A tryptophan, set in a short helix among acidic and nonpolar neighbours, marked the site examined on the head-to-tail stopper protein. Variants of a nanobody (VHH) against this target were each compared with the best design so far, termed the incumbent. Nothing was measured experimentally, and all structures and binding effects were computational predictions.

Target sequence: MAELIDEEFADWMEPVHVRTRVGEGAWGSTYSDEVEVTCNWAFANRVAQSSDGSTITSSTQITAGARYRSTFTEGSLVTLPDDPHEYKVIEVRTWPGADSQVEVFLV

Starting nanobody sequence: EVQLVESGGGLVQPGRSLTLSCAASGSISSSNAMGWYRQAPGKQRELVAAIQAGKTKYADSVKGRFTISRDNAKNSIYLQMNSLRPEDTALYYCARWNPLTFRPDYWGQGTQVTVSS

This is the structural model for those sequences.
């Protein structure tokens, strides 16, 4: 429904493709089937913190609804439109409030 | 909860410049879209400029004259208004957009800009 997105900003919302990291197997991480999430994303260098406490400079961030917190688990793989690089989620930050959101840090 | 406070409005002559400021409080990240709307008496509120991370957007009527910028350290955005015209006269509102819908979810109380001889 176009009424959920201001038409002036529709071009700032773009589909991304996510393979959620769901666990570890004998040969490394295991992933879900790919899903499409329409969200906002932007390139910016920002410091992120992985779950082991280390800090990493993230090149790219996603803003999405909080319901996608379990979609963007640490280690999940993300593909952006027209970008051959496969990004990895290094941190997910939650912003509480009436319009809850997650901020996802990629490398 | 987010609060937005505008400042910098005033009465100026045509052709002059003015800088608006909007200080935000509460949980705001650089990835949230923020910007400026304006409303002249008897007219609908219109988008003037918006900024999110490295993306900017301007109304056609202000392109080349107005520049939006952001200072994440001060949790603030600015609108530099050059070559002001009488038709820029309006109440200017700072706004933040909902990150899912890109619809304004927080508004300031506004700061008046009046451009007249």
């Amino acid at each position: 429904m176009a009424e959920l997105i201001d038409e002036e900003f529709a071009d700032w919302m773009e589909p991304v493709h996510v393979r959620t990291r769901v666990g570890e197997g004998a040969w490394g991480s295991t992933y879900s089937d790919e899903v499409e999430v329409t969200c906002n994303w932007a390139f910016a260098n920002r410091v992120a913190q992985s779950s082991d406490g280390s800090t990493i400079t993230s090149s790219t961030q996603i803003t999405a609804g909080a319901r996608y917190r379990s979609t963007f688990t640490e280690g999940s793989l993300v593909t952006l439109p027209d970008d051959p690089h496969e990004y990895k989620v290094i941190e997910v930050r939650t912003w509480p409030g009436a319009d809850s959101q997650v901020e996802v840090f990629l490398v | 909860e987010v609060q937005l406070v505008e400042s910098g409005g005033g009465l100026v002559q045509p052709g002059r410049s003015l800088t608006l400021s909007c200080a935000a409080s509460g949980s705001i990240s650089s990835s949230n879209a923020m910007g400026w709307y304006r409303q002249a008496p008897g007219k609908q509120r219109e988008l003037v400029a918006a900024i999110q991370a490295g993306k900017t957007k301007y109304a056609d009527s202000v392109k080349g004259r107005f520049t939006i910028s952001r200072d994440n350290a001060k949790n603030s955005i600015y609108l530099q208004m050059n070559s002001l015209r009488p038709e820029d006269t309006a109440l200017y509102y700072c706004a933040r957009w909902n990150p899912l819908t890109f619809r304004p979810d927080y508004w300031g109380q506004g700061t008046q800009v009046t451009v007249s001889s």

Residues were numbered sequentially along each chain, and all mutations were in the binder.

Incorporating K55Y in CDR2 was predicted to reduce affinity. The mutation exchanged a flexible, positively charged side chain for a neutral aromatic one. Neither the starting design nor the variant could be placed reliably on the target, so no contact explained the difference.

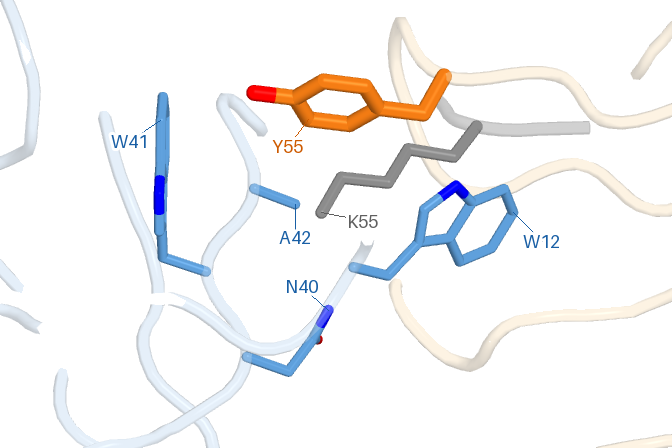
K55Y with target W12, N40, W41 and A42, showing the old side chain in gray, the new one in orange and target residues in blue. Only one of the repeated predictions is pictured each time, with dashes for its possible hydrogen bonds; the text counts only contacts that most of the models share.

The expectation for K55I was that it weakened binding. The binding mode again remained uncertain. Since both an aromatic and a branched aliphatic replacement fared worse than lysine, positive charge at this position may have suited the acidic target.

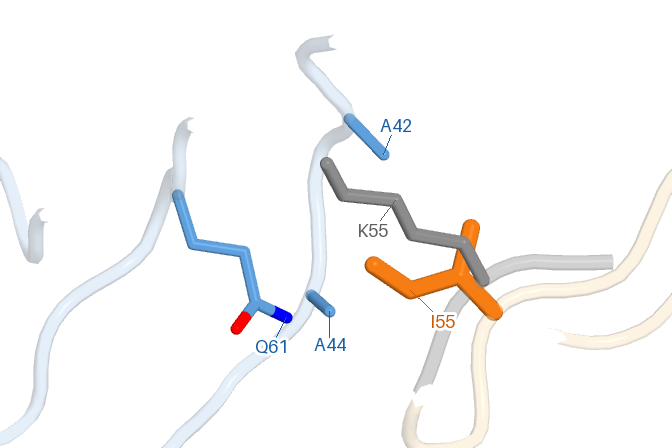
K55I with target A42, A44 and Q61, the old binder overlaid on the new pose.

Predicted engagement of the target by the R103K variant persisted roughly unchanged. This CDR3 mutation replaced a guanidinium group with an amine and conserved the charge. No dependable pose emerged, and the starting design remained the incumbent.

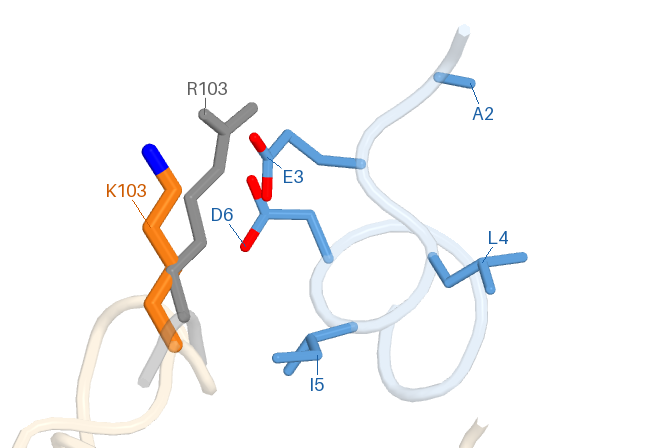
R103K beside target A2, E3, L4, I5 and D6.

With F102L and D105I in CDR3, the modelled binder appeared to bind about as tightly as before. One mutation replaced an aromatic ring with a smaller hydrophobic group, and the other removed a negative charge. Without a settled pose, the tie said little about either position, and neither mutation was kept.

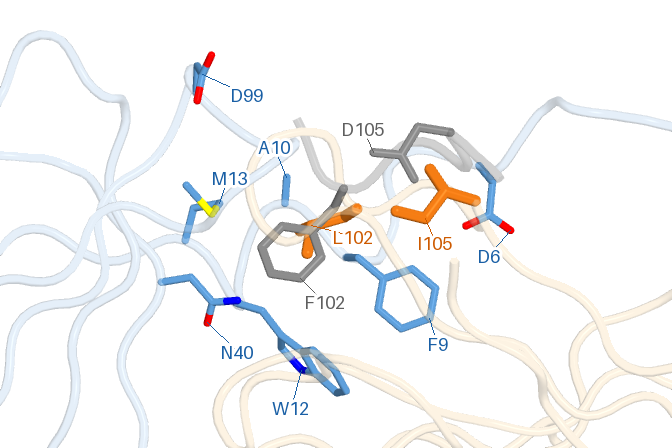
F102L and D105I with target residues including F9, W12 and M13.

Provided S30D and A53G were present, the binder's hold on the target was predicted to tighten. The complex now had a defined arrangement, in which D30 of CDR1 rested against target A44 and G53 of CDR2 grazed target F43. Aspartate added negative charge near target R46, while removing the alanine methyl group may have let CDR2 approach the target strand. This comparison could not separate their contributions, and both were carried into the new incumbent.

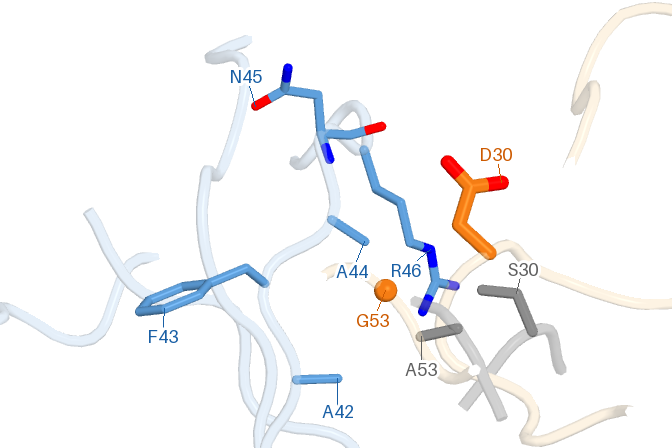
S30D and A53G along the target segment from A42 to R46.

Incorporating D30E was computed to leave affinity about the same. Whereas aspartate had packed against target A44, the longer glutamate only brushed A44 and N45. Their shared charge therefore seemed more relevant than the precise fit. The incumbent kept D30.

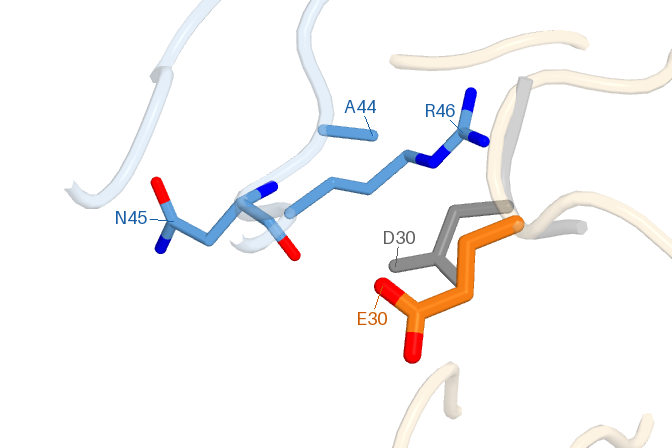
D30E beside target A44, N45 and R46.

The prediction for P99V was that it greatly strengthened binding. Proline at this CDR3 position had lain against target T63, and valine kept that contact while also reaching N40. Elsewhere, binder S31 gained packing and a hydrogen bond with target Q61, and binder A50 settled against target W12. A compact branched side chain probably fitted these strand residues well, and release from the proline ring may have helped the loop adjust. The variant became the incumbent.

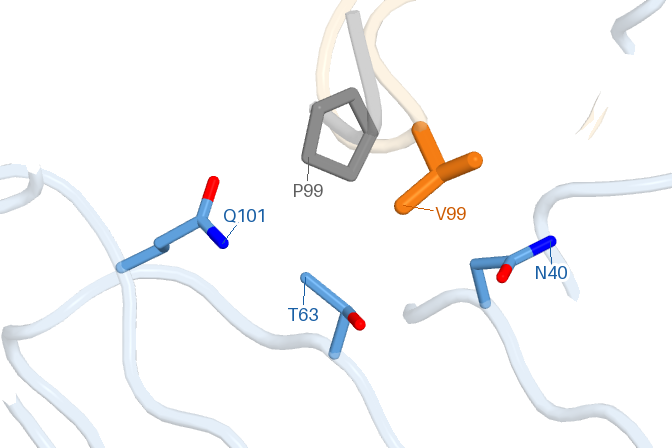
P99V with target N40, T63 and Q101.

Computed engagement of the target by the variant carrying Q52F and P104V waned sharply, and the binder could no longer be positioned with confidence. Q52 of CDR2 had packed against target W12 and A42 and hydrogen-bonded to N40, a bond that a phenyl ring could not supply. P104 had made no consistent target contact but may have shaped CDR3. Either mutation could have been responsible, and both were dropped.

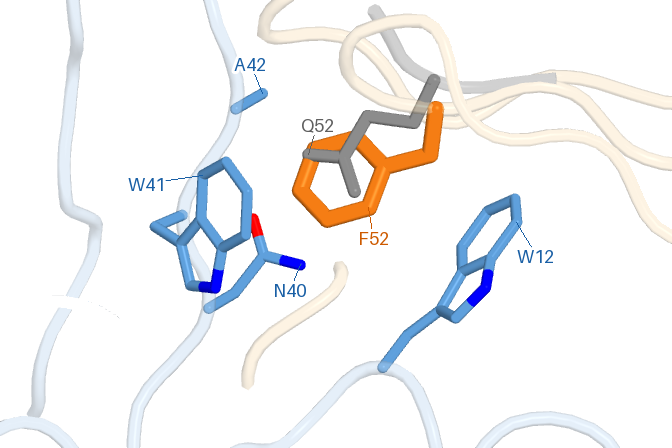
Q52F with target W12, N40, W41 and A42, the variant overlaid on the earlier design's pose.

With V99Y and L100F, the binder appeared in the model to bind far less tightly. Tyrosine gave up the packing of valine against target N40 and T63 for glancing contacts with R46, T63, Q101 and E103. L100 had sat against target A64 and G65, whereas phenylalanine lay against W95. Binder K55 gained packing with target W41, but S31 and A50 lost theirs with target Q61 and W12, respectively. The aromatic pair was probably too bulky for the surface that the aliphatic residues had occupied, and it was not retained.

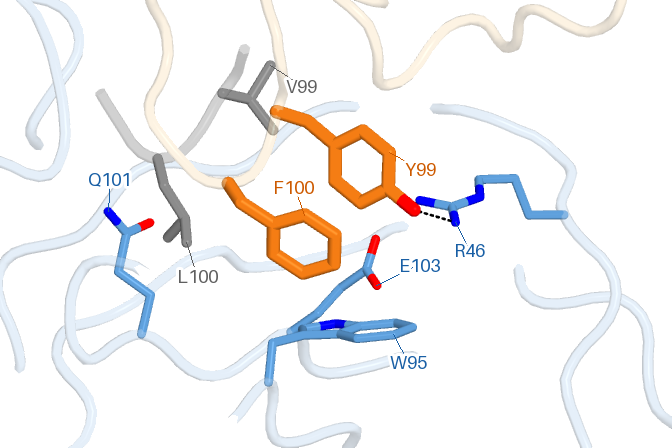
V99Y and L100F with target R46, W95, Q101 and E103, the old binder overlaid on the new pose.

Once T101G was present, the binder's hold was expected to loosen. Threonine had only skimmed target D6, and glycine lay loosely near L4, I5, T63 and Q101 in a shifted pose. Binder L100 left target A64 and met F9 and W12, while D30 and S31 lost their packing against target A44 and Q61. Added backbone freedom may have let CDR3 settle in a less favorable position. Threonine was kept.

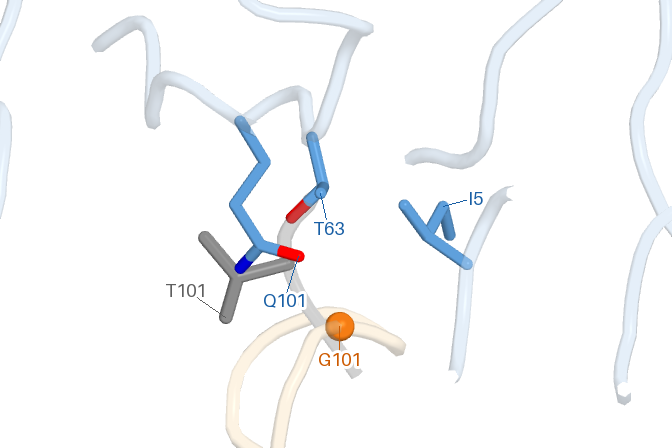
T101G with target I5, T63 and Q101, the old binder overlaid on the new pose.

Incorporating the reversion D30S was predicted to reduce affinity substantially. Serine made only marginal contact with target F43 and A44, where aspartate had packed against A44. Binder R103 also lost a salt bridge to target D6, although K57 gained packing against target E8. Because G53 was still present, this variant isolated a contribution from D30, which stayed in the incumbent. Together with the tolerance of glutamate, it suggested a preference for negative charge, perhaps owing to the nearby target R46.

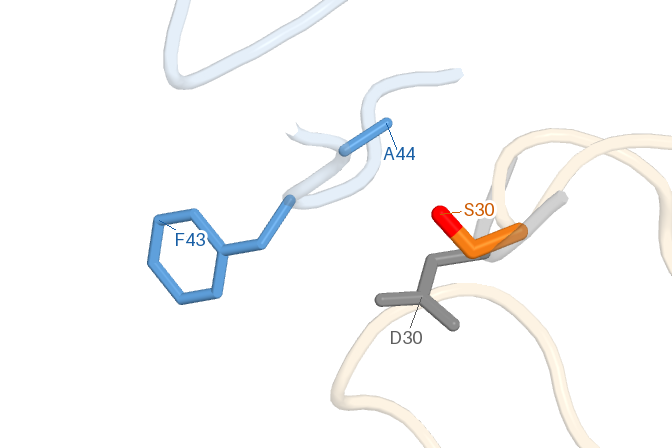
D30S beside target F43 and A44.

The expectation for F102R was that it severely weakened binding. F102 had nestled against target F9, W12 and M13, and the arginine variant yielded no reliable pose. Burying a charge among these aromatic and sulfur-containing side chains was probably costly, so phenylalanine stayed. The earlier tie involving leucine, seen alongside another mutation and without a defined complex, left open whether a smaller hydrophobic residue could serve.

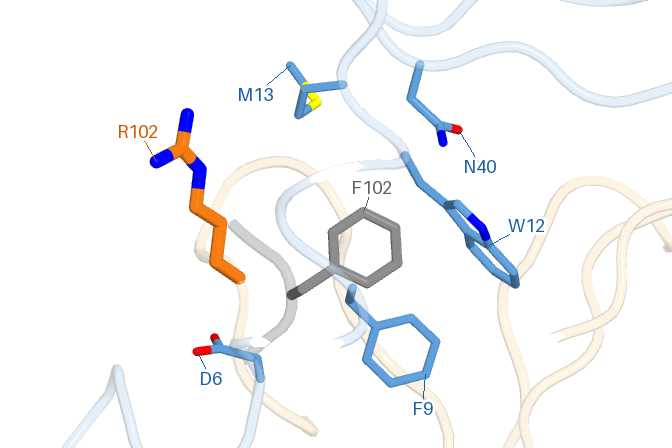
F102R with target D6, F9, W12, M13 and N40.

Modelled engagement of the target by the I51W variant intensified. Isoleucine and tryptophan both made only faint contact with target W12, so direct packing did not explain the gain. Around them, however, binder G53 formed a main-chain hydrogen bond with target F43, K55 packed against target W41, and L100 reached target D99. The larger side chain may have acted indirectly, bracing CDR2 alongside the target strand. This variant became the incumbent.

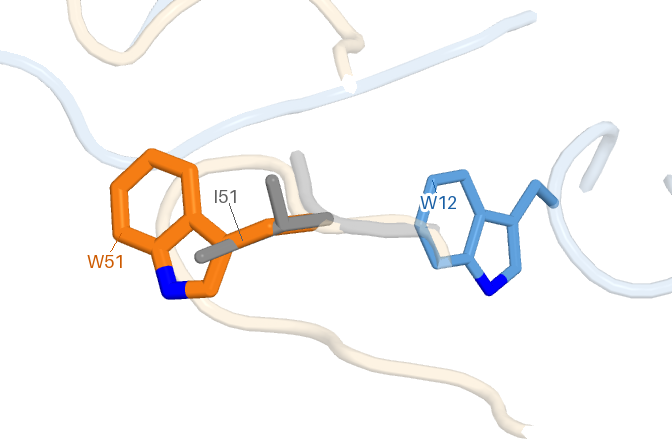
I51W with target W12.

With the reversion V99P, the binder appeared by computation to bind less tightly. Proline took part in a backbone hydrogen bond with target T63 but lacked the packing of valine against N40 and T63. Binder L100 exchanged target D99 for Q101, and S29 met target R46. These new contacts apparently did not compensate. Valine, thus favored over proline in a second background, was retained.

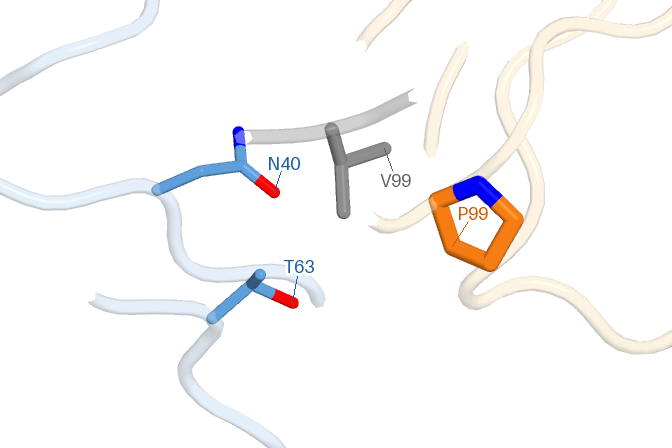
V99P beside target N40 and T63.

When G54L and T56L were present, the binder's predicted hold loosened. L54 packed against target F43, where glycine had only brushed W41 and F43, and position 56 remained at the fringe of target W12. The main-chain hydrogen bond between binder G53 and target F43 disappeared, however. Added hydrophobic contact may have come at the expense of CDR2 backbone geometry, though neither leucine was tested alone. The incumbent was unchanged.

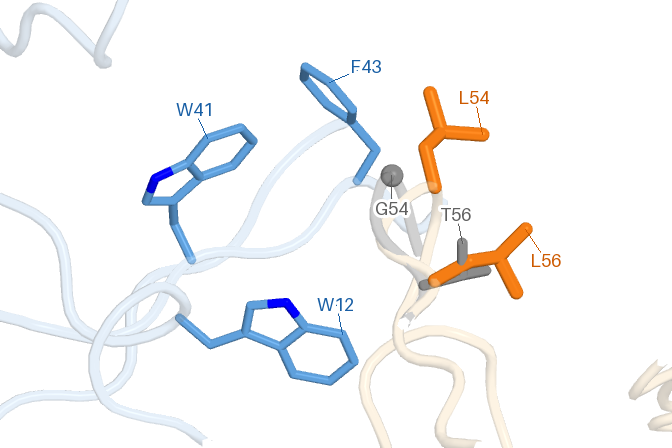
G54L and T56L with target W12, W41 and F43.

Incorporating A50M and K55R was computed to reduce affinity markedly. Alanine had fitted against target F9 and W12, whereas methionine contacted W12 alone. Arginine preserved the lysine's salt bridge to target E14, its packing against W41 and its hydrogen bond to the W41 backbone, but not its contact with W12. As the pose moved, binder Q52 also lost target W12, and K57 lost both F9 and a hydrogen bond to the E8 backbone. Binder L100 and R103 newly met target W95 and D6, respectively. Extra bulk around the aromatic patch probably displaced CDR2, although the effect could not be assigned to one mutation. Neither was kept.

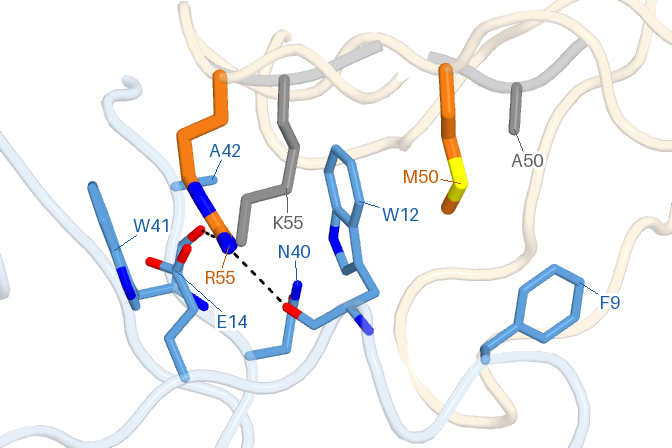
A50M and K55R with target residues including F9, W12, E14 and W41.

The prediction for T101G, now made in the incumbent carrying W51, was that it greatly weakened binding. In this background T101 had formed a main-chain hydrogen bond with target D6, and the glycine variant had no trustworthy placement. Glycine could in principle make the same bond, so the branched threonine side chain probably served to hold the backbone in register. T101 was again retained.

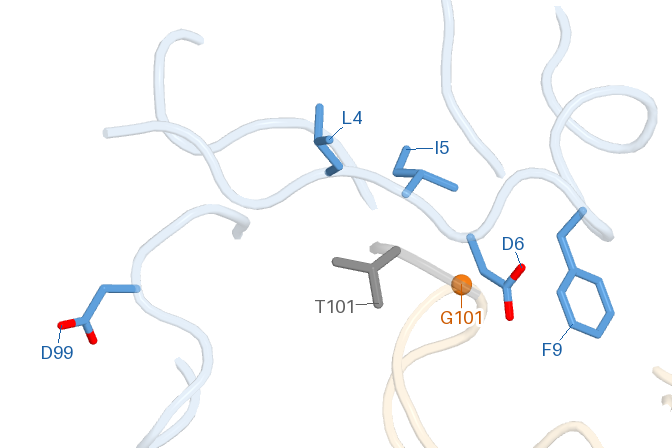
T101G with target L4, I5, D6, F9 and D99.

Predicted engagement of the target by the G53V variant waned steeply. The main-chain hydrogen bond to target F43 was lost, and valine only skirted A42, A44, R46 and Q61. Binder D30 left target A44 to pack and form a salt bridge with R46, and S29 met target W95, but A50 and Q52 lost their packing against target W12 and A42, respectively. A branched side chain probably prevented the close approach of the two backbones, and glycine was kept.

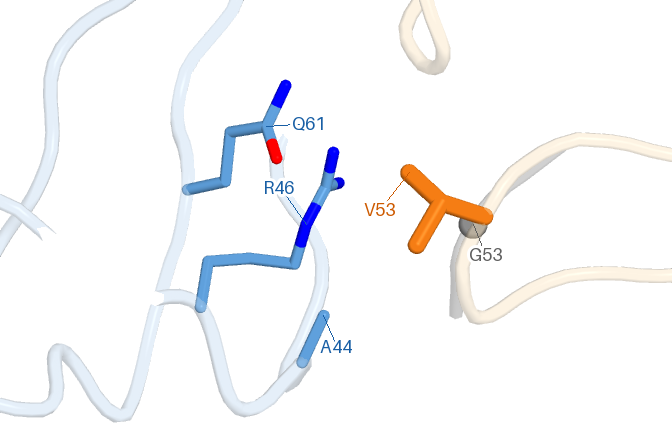
G53V with target A44, R46 and Q61, the old binder overlaid on the new pose.

The best design overall carried S30D, I51W, A53G and P99V. It was predicted to bind far better than the starting design, and its interface was modelled with confidence.

Final nanobody sequence: EVQLVESGGGLVQPGRSLTLSCAASGSISDSNAMGWYRQAPGKQRELVAAWQGGKTKYADSVKGRFTISRDNAKNSIYLQMNSLRPEDTALYYCARWNVLTFRPDYWGQGTQVTVSS

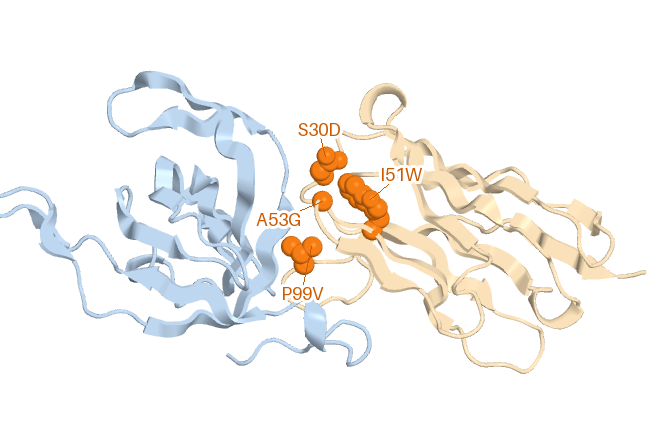
The whole final complex, with the target in pale blue, the binder in pale orange and side chains that differ from the start as orange spheres.

Taken together, the predictions favored a binder that enclosed target F9 and W12 with closely fitting side chains. Hydrophobic F102 and small A50 contacted both rings, while framework L47 and CDR3 W97 covered F9. Long polar side chains combined packing against W12 with specific bonds: binder Q52 hydrogen-bonded to target N40, and K55 and K57 formed salt bridges with target E14 and D11, respectively. Main-chain hydrogen bonds to target F43 and D6 were best served, among the residues tried, by glycine at binder position 53 and threonine at 101, with tryptophan at 51 apparently supporting CDR2 indirectly.

The predictions also favored an acidic residue at binder position 30, next to the hydrogen bond from S31 to target R46, and moderately sized aliphatic residues at 99 and 100 against target N40 and the strand from T63 to G65. They disfavored arginine at 102, uncharged replacements at 55, serine at 30, proline at 99, glycine at 101 and valine at 53. Paired mutations that added bulk to the contact face of CDR2 or CDR3 were likewise disfavored, even when they created new contacts.